# A nanobody against Replication factor A protein 3

The surface our nanobody covers belongs to Replication factor A protein 3 from Sistotremastrum. Picture a helix with exposed hydrophobic side chains. Beyond one end lies a loop bearing phenylalanines and a methionine, and alongside run strands that mix greasy residues with charged ones.

Here is the target: MAQIEDVRINGKMMGEYVGKIARMVGKVNRVVDRSAVFTTSDGMTISVTLLPDAKITDTIVEFVGQVVNDTTLKMLAVYNMGDDEDLLSVVDQTVELIHKPQFSNMFY

And here is the starting nanobody: QVKLQESGGGLVQPGGSLRLSCASSVPISIAYLMGWYRQAPGKQRELVAGIFGNGTEFYADSVKGRFTISRDDAKNTVFLQMNSLTTEDTAVYYCNALIIYGGRLQLYWGQGTQVTVSS

The predicted pose of the binder on its target:
Amino acid sequence: MAQIEDVRINGKMMGEYVGKIARMVGKVNRVVDRSAVFTTSDGMTISVTLLPDAKITDTIVEFVGQVVNDTTLKMLAVYNMGDDEDLLSVVDQTVELIHKPQFSNMFY
Amino acid sequence: QVKLQESGGGLVQPGGSLRLSCASSVPISIAYLMGWYRQAPGKQRELVAGIFGNGTEFYADSVKGRFTISRDDAKNTVFLQMNSLTTEDTAVYYCNALIIYGGRLQLYWGQGTQVTVSS
């Protein structure tokens, strides 16, 4: 699933990826029923529809999922990334860089 | 257990030069991105320069033409040559490694090295 075609995006990019699978690093604020309230790397609040067996043990995670709309991601996988919120800033700057036109053909 | 160690910081006059080094405990060829960040007092940590695993370099606009990132895979070391320094370059400089392993992100930081540009 996590092959070269799974691009990392931030919250403001979600509208361009509706219907596609993407990777998003962010902060899990809380889990309510089968949804997570999730702050993306660029600070947007979205909803992530979780699988029943999702194991979220850390504050910072990477979700792999299908973008449903500009505020909703449907989970396929989750990876626990620790609790250091500095990761969000680093990841967001990296995401912005790899999406610049001069670099897009170099990074899957 | 990746360990990064910065060195080469110090006090320098405006217009001067410094060369920072970041030694890695693992081959730097496995890193997706090796980067230099800096944090000035009262400001957020910002990306200064980076070098991707394929050798592609990038620079923040504020340092283009003055700073050069490079790597020596045999020494497991990344360098930042800083020329034409100004007081606005005063900050703690951090080396960082972003490793993508099995589709997962792993982020490692050095402890930082102080660069002070002062008359």
């Amino acid at each position: 699933m996590a092959q070269i075609e799974d691009v990392r995006i931030n919250g403001k990019m979600m509208g361009e990826y509706v219907g596609k699978i993407a990777r998003m690093v962010g902060k899990v604020n809380r889990v309510v029923d089968r949804s997570a309230v999730f702050t993306t790397s660029d600070g947007m609040t979205i909803s992530v529809t979780l699988l029943p067996d999702a194991k979220i043990t850390d504050t910072i995670v990477e979700f792999v999922g299908q973008v449903v709309n500009d505020t909703t991601l449907k989970m396929l996988a989750v990876y626990n990334m620790g609790d250091d919120e500095d990761l969000l800033s680093v990841v967001d700057q990296t995401v912005e860089l790899i999406h610049k036109p001069q670099f897009s053909n170099m990074f899957y | 257990q990746v360990k990064l160690q910065e060195s080469g910081g110090g006090l320098v006059q405006p217009g001067g030069s410094l060369r920072l080094s970041c030694a890695s405990s693992v081959p730097i060829s496995i890193a997706y991105l090796m980067g230099w960040y800096r944090q000035a007092p009262g400001k957020q940590r910002e990306l200064v320069a980076g070098i991707f695993g394929n050798g592609t370099e990038f620079y923040a606009d504020s340092v283009k033409g003055r700073f050069t990132i490079s790597r020596d895979d045999a020494k497991n070391t990344v360098f930042l040559q800083m020329n034409s320094l100004t007081t606005e370059d005063t900050a703690v400089y951090y080396c960082n490694a972003l490793i993508i392993y099995g589709g997962r992100l792993q982020l490692y930081w050095g402890q930082g090295t102080q660069v002070t540009v002062s008359s």

We number each chain sequentially, without an antibody numbering scheme. Every structure and outcome here is a computed view of the interface, and nothing has been measured at the bench. Each round applies one or two swaps to the best design so far, which we call the baseline.

## The helix and its flanks

At the start, the binder's CDR2 loop sits where the target helix meets the loop, CDR3 reaches across to the strands, and framework residues lie along the helix.

Round one takes the binder's Phe52 to Met and Leu98 to Val. Binding-wise, the variant is predicted to be badly impaired. In the baseline, Phe52 rests against the target's Leu97, Ile98 and Phe107, while Leu98 meets target Thr94. The variant cannot be placed reliably, so we have no new contacts to read and cannot divide the blame. We keep the starting design.

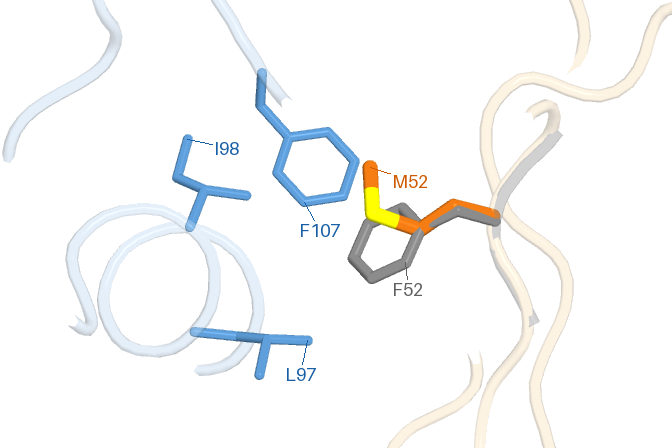
Phe52 to Met is laid onto the earlier pose beside target Leu97, Ile98 and Phe107, with the old side chain gray, the new one orange and target residues blue. Only one of the repeated predictions is pictured each time, with dashes for its possible hydrogen bonds; only those that persist from model to model count as bonds in the text.

In round two, with Thr56 to Ala and Ile100 to Tyr applied, predicted binding is greatly enhanced. In CDR2, Ala56 touches target Phe103 and Met106, just as threonine does. In CDR3, Ile100 only grazes target Arg8, whereas tyrosine hydrogen bonds to target Arg23. A polar tip plausibly suits these arginines, though neither swap is tested alone. The hydrogen bond to target Gln93 also passes from the binder's Leu47 backbone to its Tyr37. Both swaps enter the baseline.

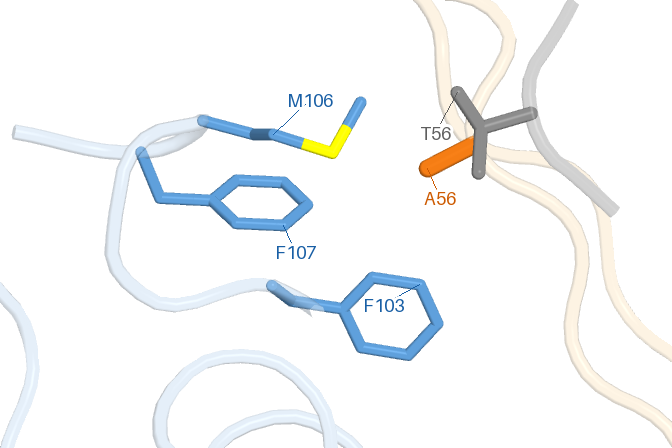
Thr56 to Ala is shown with target Phe103, Met106 and Phe107.

Round three pairs Phe58 to Tyr with Gly103 to Asn, and in the prediction this appears beneficial to binding. The CDR2 ring stays on target Leu97 and now also reaches target Lys100. In CDR3, glycine's backbone hydrogen bond to target Arg23 gives way to asparagine lying against target Tyr79, and binder Tyr100 gains a hydrogen bond to target Arg8. Either larger side chain may help by covering more surface. We carry both forward.

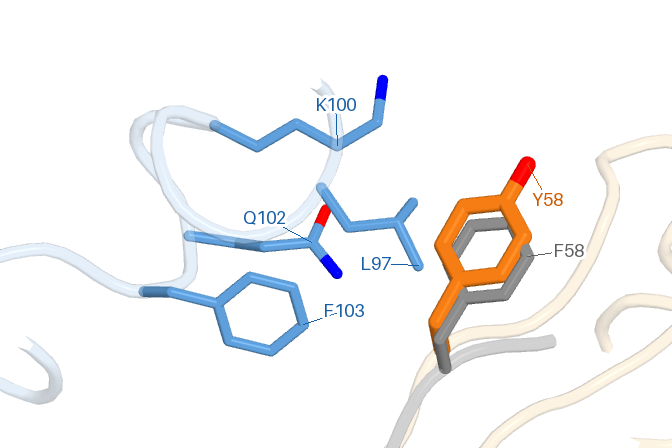
Phe58 to Tyr is shown with target Leu97, Lys100, Gln102 and Phe103.

Round four brings Leu33 to Gly and Asn54 to Tyr. The computed verdict against this target: strongly unfavorable. Leu33, in CDR1, leans on target Thr94, where glycine holds no lasting contact. Asn54, in CDR2, hydrogen bonds to the backbone of target Met106 and touches target Phe107, while tyrosine merely rests on that methionine. Either loss could matter, and the baseline stands.

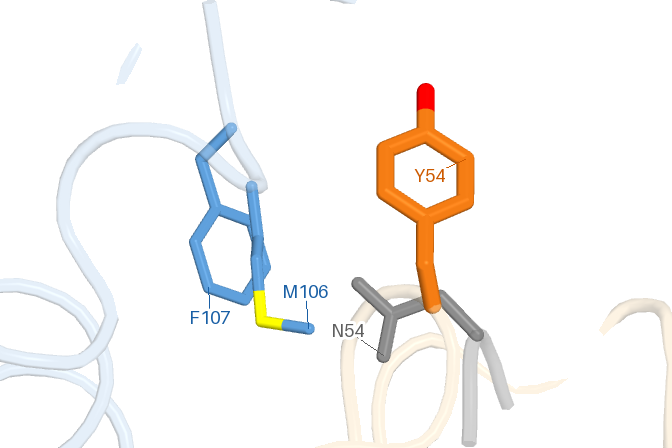
Asn54 to Tyr is shown with target Met106 and Phe107.

## Between the strands and the helix

Given Leu105 to Phe alone, the round five variant is expected to surpass the baseline in binding the target. This CDR3 leucine touches the target's Met81 and Leu87. Phenylalanine keeps both and adds the target's Arg8, Val25 and Val91, suggesting that the broad ring fills a hollow that leucine leaves partly empty. Binder Trp109 also settles against target Asp86. Here the credit belongs to a single swap, and Phe105 joins the baseline.

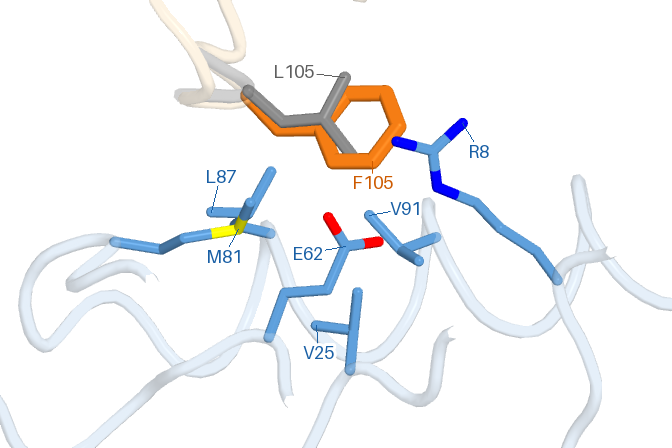
Leu105 to Phe is shown with target Arg8, Val25, Glu62, Met81, Leu87 and Val91.

## The edges of the interface

Round six takes Tyr58 to Arg and Arg104 to His. In binding terms, the modelled variant is severely impaired. Tyr58 now lies against the target's Leu97, Lys100 and Phe103, and arginine retains only the leucine. In CDR3, Arg104 forms a salt bridge with target Asp58 and touches target Met81; histidine instead hydrogen bonds to the backbone of target Asn80. Ring packing and a charge pair disappear together, and we keep neither swap.

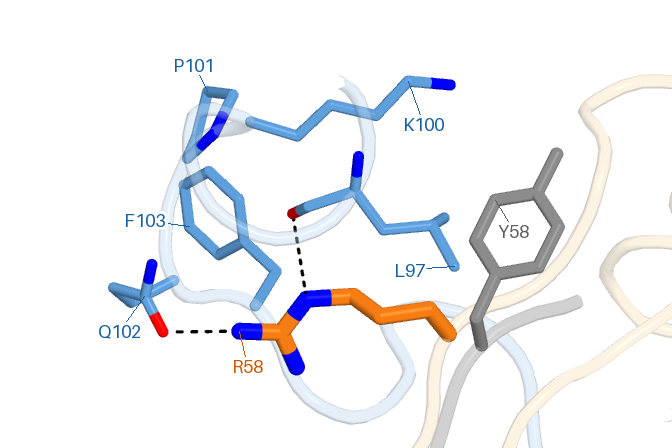
Tyr58 to Arg is shown with target Leu97, Lys100, Pro101, Gln102 and Phe103.

With Ala56 to Gly and Tyr101 to Ser in round seven, binding is predicted to be roughly maintained. Glycine only brushes target Phe103 and Met106, where alanine sits snugly, but binder Glu57 gains a backbone hydrogen bond to target Gln102, which may compensate. At CDR3 position 101, neither side chain engages the target consistently. The baseline stays.

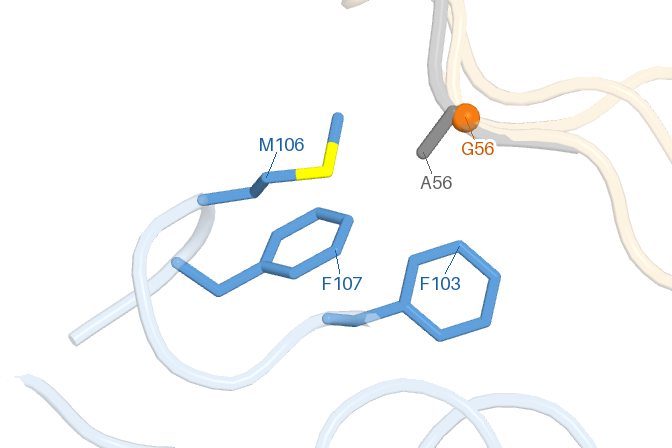
Ala56 to Gly is shown with target Phe103, Met106 and Phe107.

In round eight, Tyr58 to Phe with Leu98 to Glu appears detrimental to computed binding. Without its hydroxyl, the ring loses target Lys100. Glu98 keeps leucine's contact with target Thr94, adding a hydrogen bond to it and a salt bridge to target Arg8. But the binder shifts, and its Tyr32 and Leu33 leave that threonine. Attractive new polar contacts, it seems, can come at the expense of the overall fit. We discard both swaps.

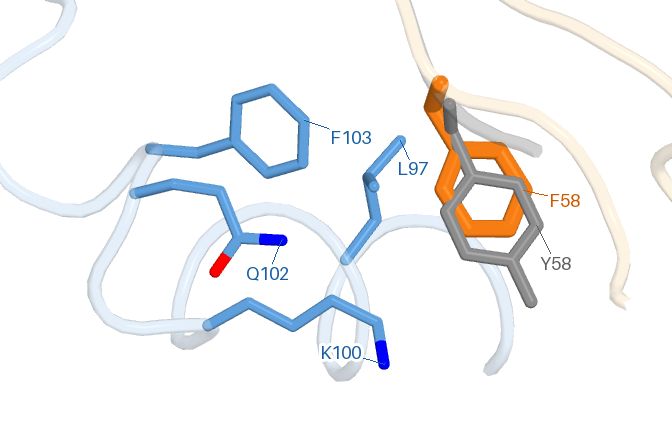
Tyr58 to Phe is shown with target Leu97, Lys100, Gln102 and Phe103.

## The hydrophobic patches along the helix

Round nine combines Tyr32 to Asp with Phe105 to Leu. The predicted effect on binding: very unfavorable. Tyr32, in CDR1, lies on target Thr94, while aspartate finds no stable partner. Leucine at 105 keeps the target's Arg8, Met81 and Leu87 but lets go of its Val25 and Val91. Undoing round five probably explains part of the drop, and the baseline holds.

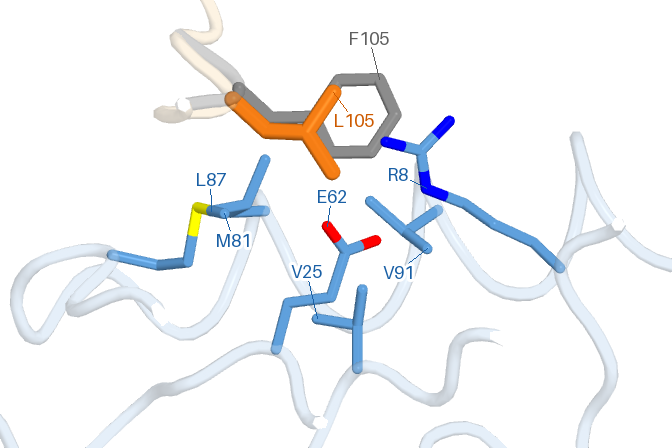
Phe105 to Leu is shown with target Arg8, Val25, Met81, Leu87 and Val91.

Given Phe52 to Leu and Arg104 to Gln, round ten's variant is expected to fall far short of the baseline in binding. Phe52 nestles among the target's Thr94, Leu97, Ile98 and Phe107, whereas leucine just skims Thr94 and Leu97. Glutamine, being neutral, trades the salt bridge with target Asp58 for a hydrogen bond to the backbone of target Asn80. Both CDR2 and CDR3 give something up, and neither swap stays.

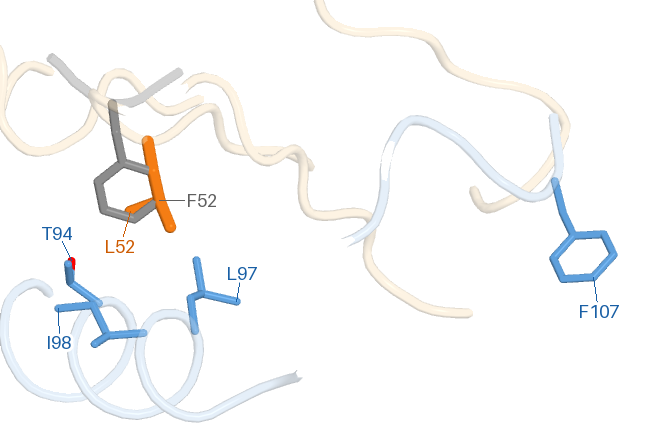
Phe52 to Leu is shown with target Thr94, Leu97, Ile98 and Phe107.

Round eleven takes Phe52 to Thr and Asn103 to Ile. As for binding, the variant is predicted to be heavily impaired. The baseline has Phe52 in its hydrophobic patch and Asn103 on target Tyr79, but no dependable arrangement emerges for the variant. Small, polar threonine seems a poor substitute for a ring, though we have no contacts to confirm that. We drop the pair.

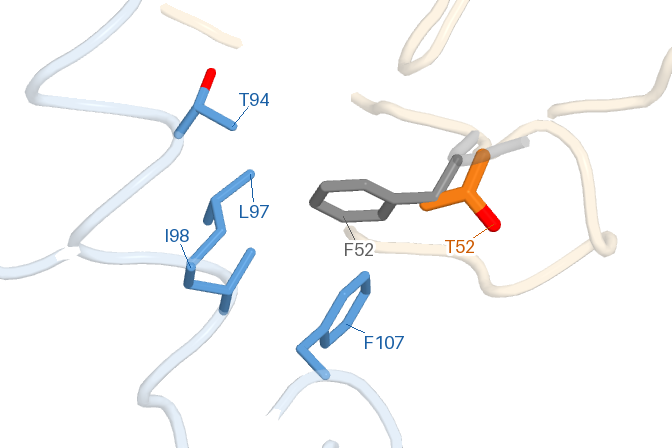
Phe52 to Thr is laid onto the earlier pose beside target Thr94, Leu97, Ile98 and Phe107.

With Ala56 to Leu and Tyr58 to Lys in round twelve, modelled binding is sharply reduced. Ala56 normally sits against target Phe103 and Met106, and Tyr58 against target Leu97, Lys100 and Phe103. Again the variant's placement is uncertain. Leucine might crowd the target loop, and lysine might be repelled by target Lys100, but those are guesses. The baseline remains.

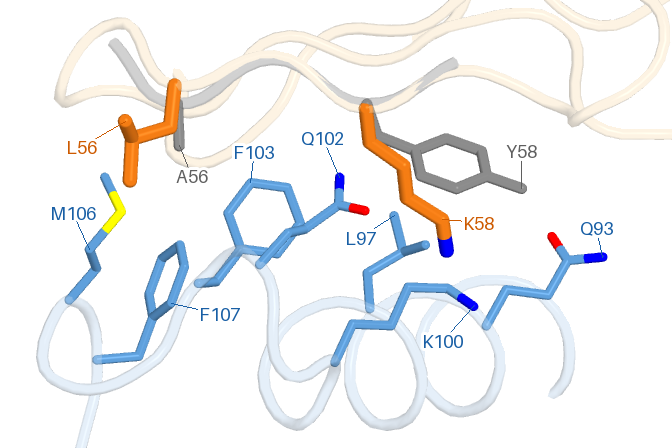
Tyr58 to Lys and Ala56 to Leu are laid onto the earlier pose near target Leu97, Lys100, Phe103 and Met106.

In round thirteen, Phe52 to Leu with Leu107 to Met appears highly detrimental to predicted binding. Of the ring's partners, Leu52 retains only target Ile98. In CDR3, Met107 covers the target's Asp86, Leu87 and Val90, just as leucine does. That points toward position 52 without isolating it, and we keep neither swap.

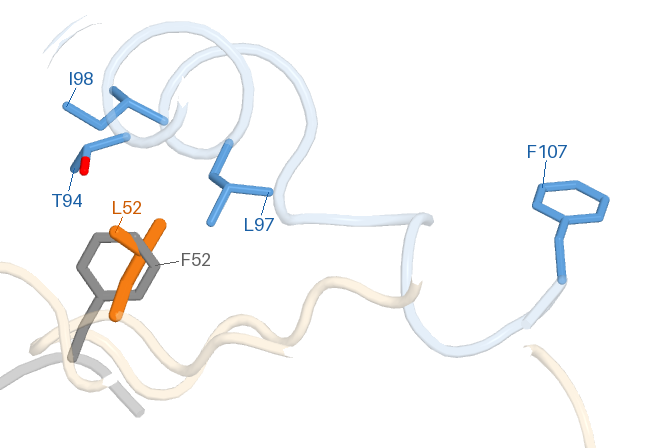
Phe52 to Leu is drawn beside target Thr94, Leu97, Ile98 and Phe107.

## The CDR2 and CDR3 contacts

Round fourteen brings Asn54 to Asp and Arg104 to Lys. The computed result against the target: strongly unfavorable. Position 54 leaves target Met106 and Phe107 for a salt bridge with target Arg8, and Lys104 pairs with target Asp83 in place of Asp58. The binder moves, and its Tyr37 loses target Gln93. These new charge pairs apparently fail to replace the original fit, so the baseline stands.

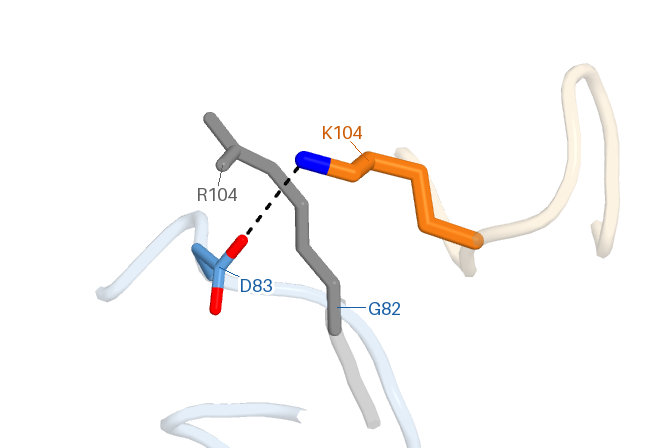
Arg104 to Lys is shown near target Gly82 and Asp83, with the old binder laid onto the new pose.

Given only Phe52 to Ile, round fifteen's variant is expected to bind far less well than the baseline. Isoleucine holds target Leu97 but misses the target's Thr94, Ile98 and Phe107. The binder's nearby Asn54 also loses its hold on target Met106 and Phe107. This isolates position 52: being hydrophobic seems insufficient, and the broad, flat ring probably helps seat its neighbors too. Phenylalanine stays.

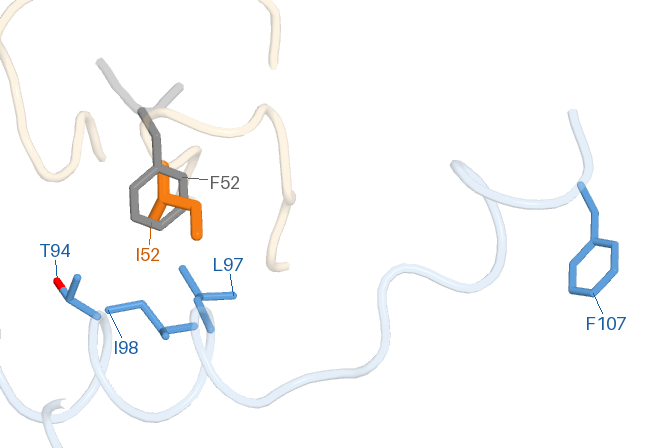
Phe52 to Ile is shown with target Thr94, Leu97, Ile98 and Phe107.

Round sixteen takes Gln106 to Ser. Binding-wise, the variant is predicted to be essentially unchanged. This CDR3 glutamine has no persistent contact, and serine only grazes target Leu87, so there is probably little to lose or gain. We retain glutamine.

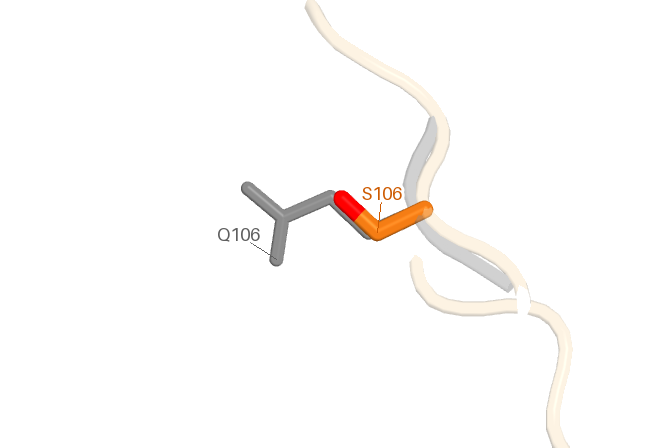
Gln106 to Ser is shown with no target residue close enough to be drawn.

With Asn54 to Phe and Phe105 to Leu in round seventeen, computed binding is much reduced. Phe54 touches target Met106 and Phe107, but its side chain cannot make asparagine's hydrogen bond to the target backbone. Leu105 reaches the target's Arg8 and Met81 while losing its Val25, Leu87 and Val91. Both changes plausibly contribute, and neither is kept.

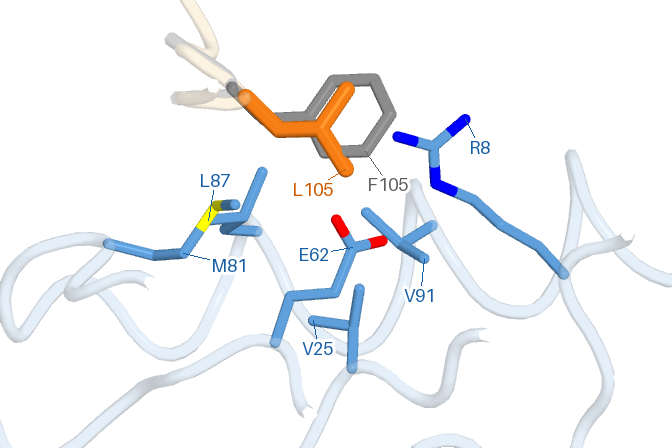
Phe105 to Leu is drawn beside target Arg8, Val25, Met81, Leu87 and Val91.

## The whole interface

The best design carries Thr56 to Ala, Phe58 to Tyr, Ile100 to Tyr, Gly103 to Asn and Leu105 to Phe. It is predicted to bind far better than the start, and its interface is modelled with confidence.

Here is its sequence: QVKLQESGGGLVQPGGSLRLSCASSVPISIAYLMGWYRQAPGKQRELVAGIFGNGAEYYADSVKGRFTISRDDAKNTVFLQMNSLTTEDTAVYYCNALIYYGNRFQLYWGQGTQVTVSS

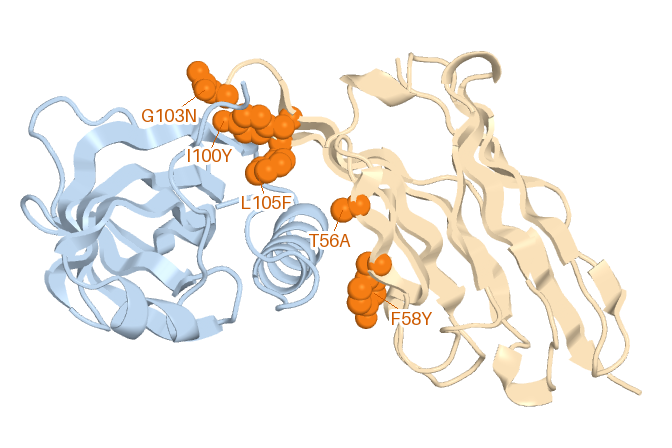
The whole final complex shows the target in pale blue and the binder in pale orange, with side chains that differ from the start as orange spheres.

So what does this target want? The predictions favor an aromatic ring toward each end of its helix: binder Phe52 against target Leu97, Ile98 and Phe107, and binder Phe105 between helix and strands. Single swaps support both. Between them, the binder's Tyr32, Leu33 and Leu98 gather on target Thr94, and its Tyr37 hydrogen bonds to target Gln93.

The other preferences come from paired swaps and are less certain. On the binder, they favor tyrosine at 58, a small residue at 56, a tyrosine at 100 that hydrogen bonds to the target's arginines, and perhaps asparagine at 103. They also favor keeping Asn54 for its hydrogen bond to the target backbone and Arg104 for its salt bridge. Binder positions 101 and 106 seem to tolerate serine.

The predictions argue against replacing the two phenylalanines with smaller or nonaromatic side chains, putting charges at binder positions that lie against the helix, such as 32, 58 and 98, and accepting a new salt bridge when the rest of the interface shifts along with it.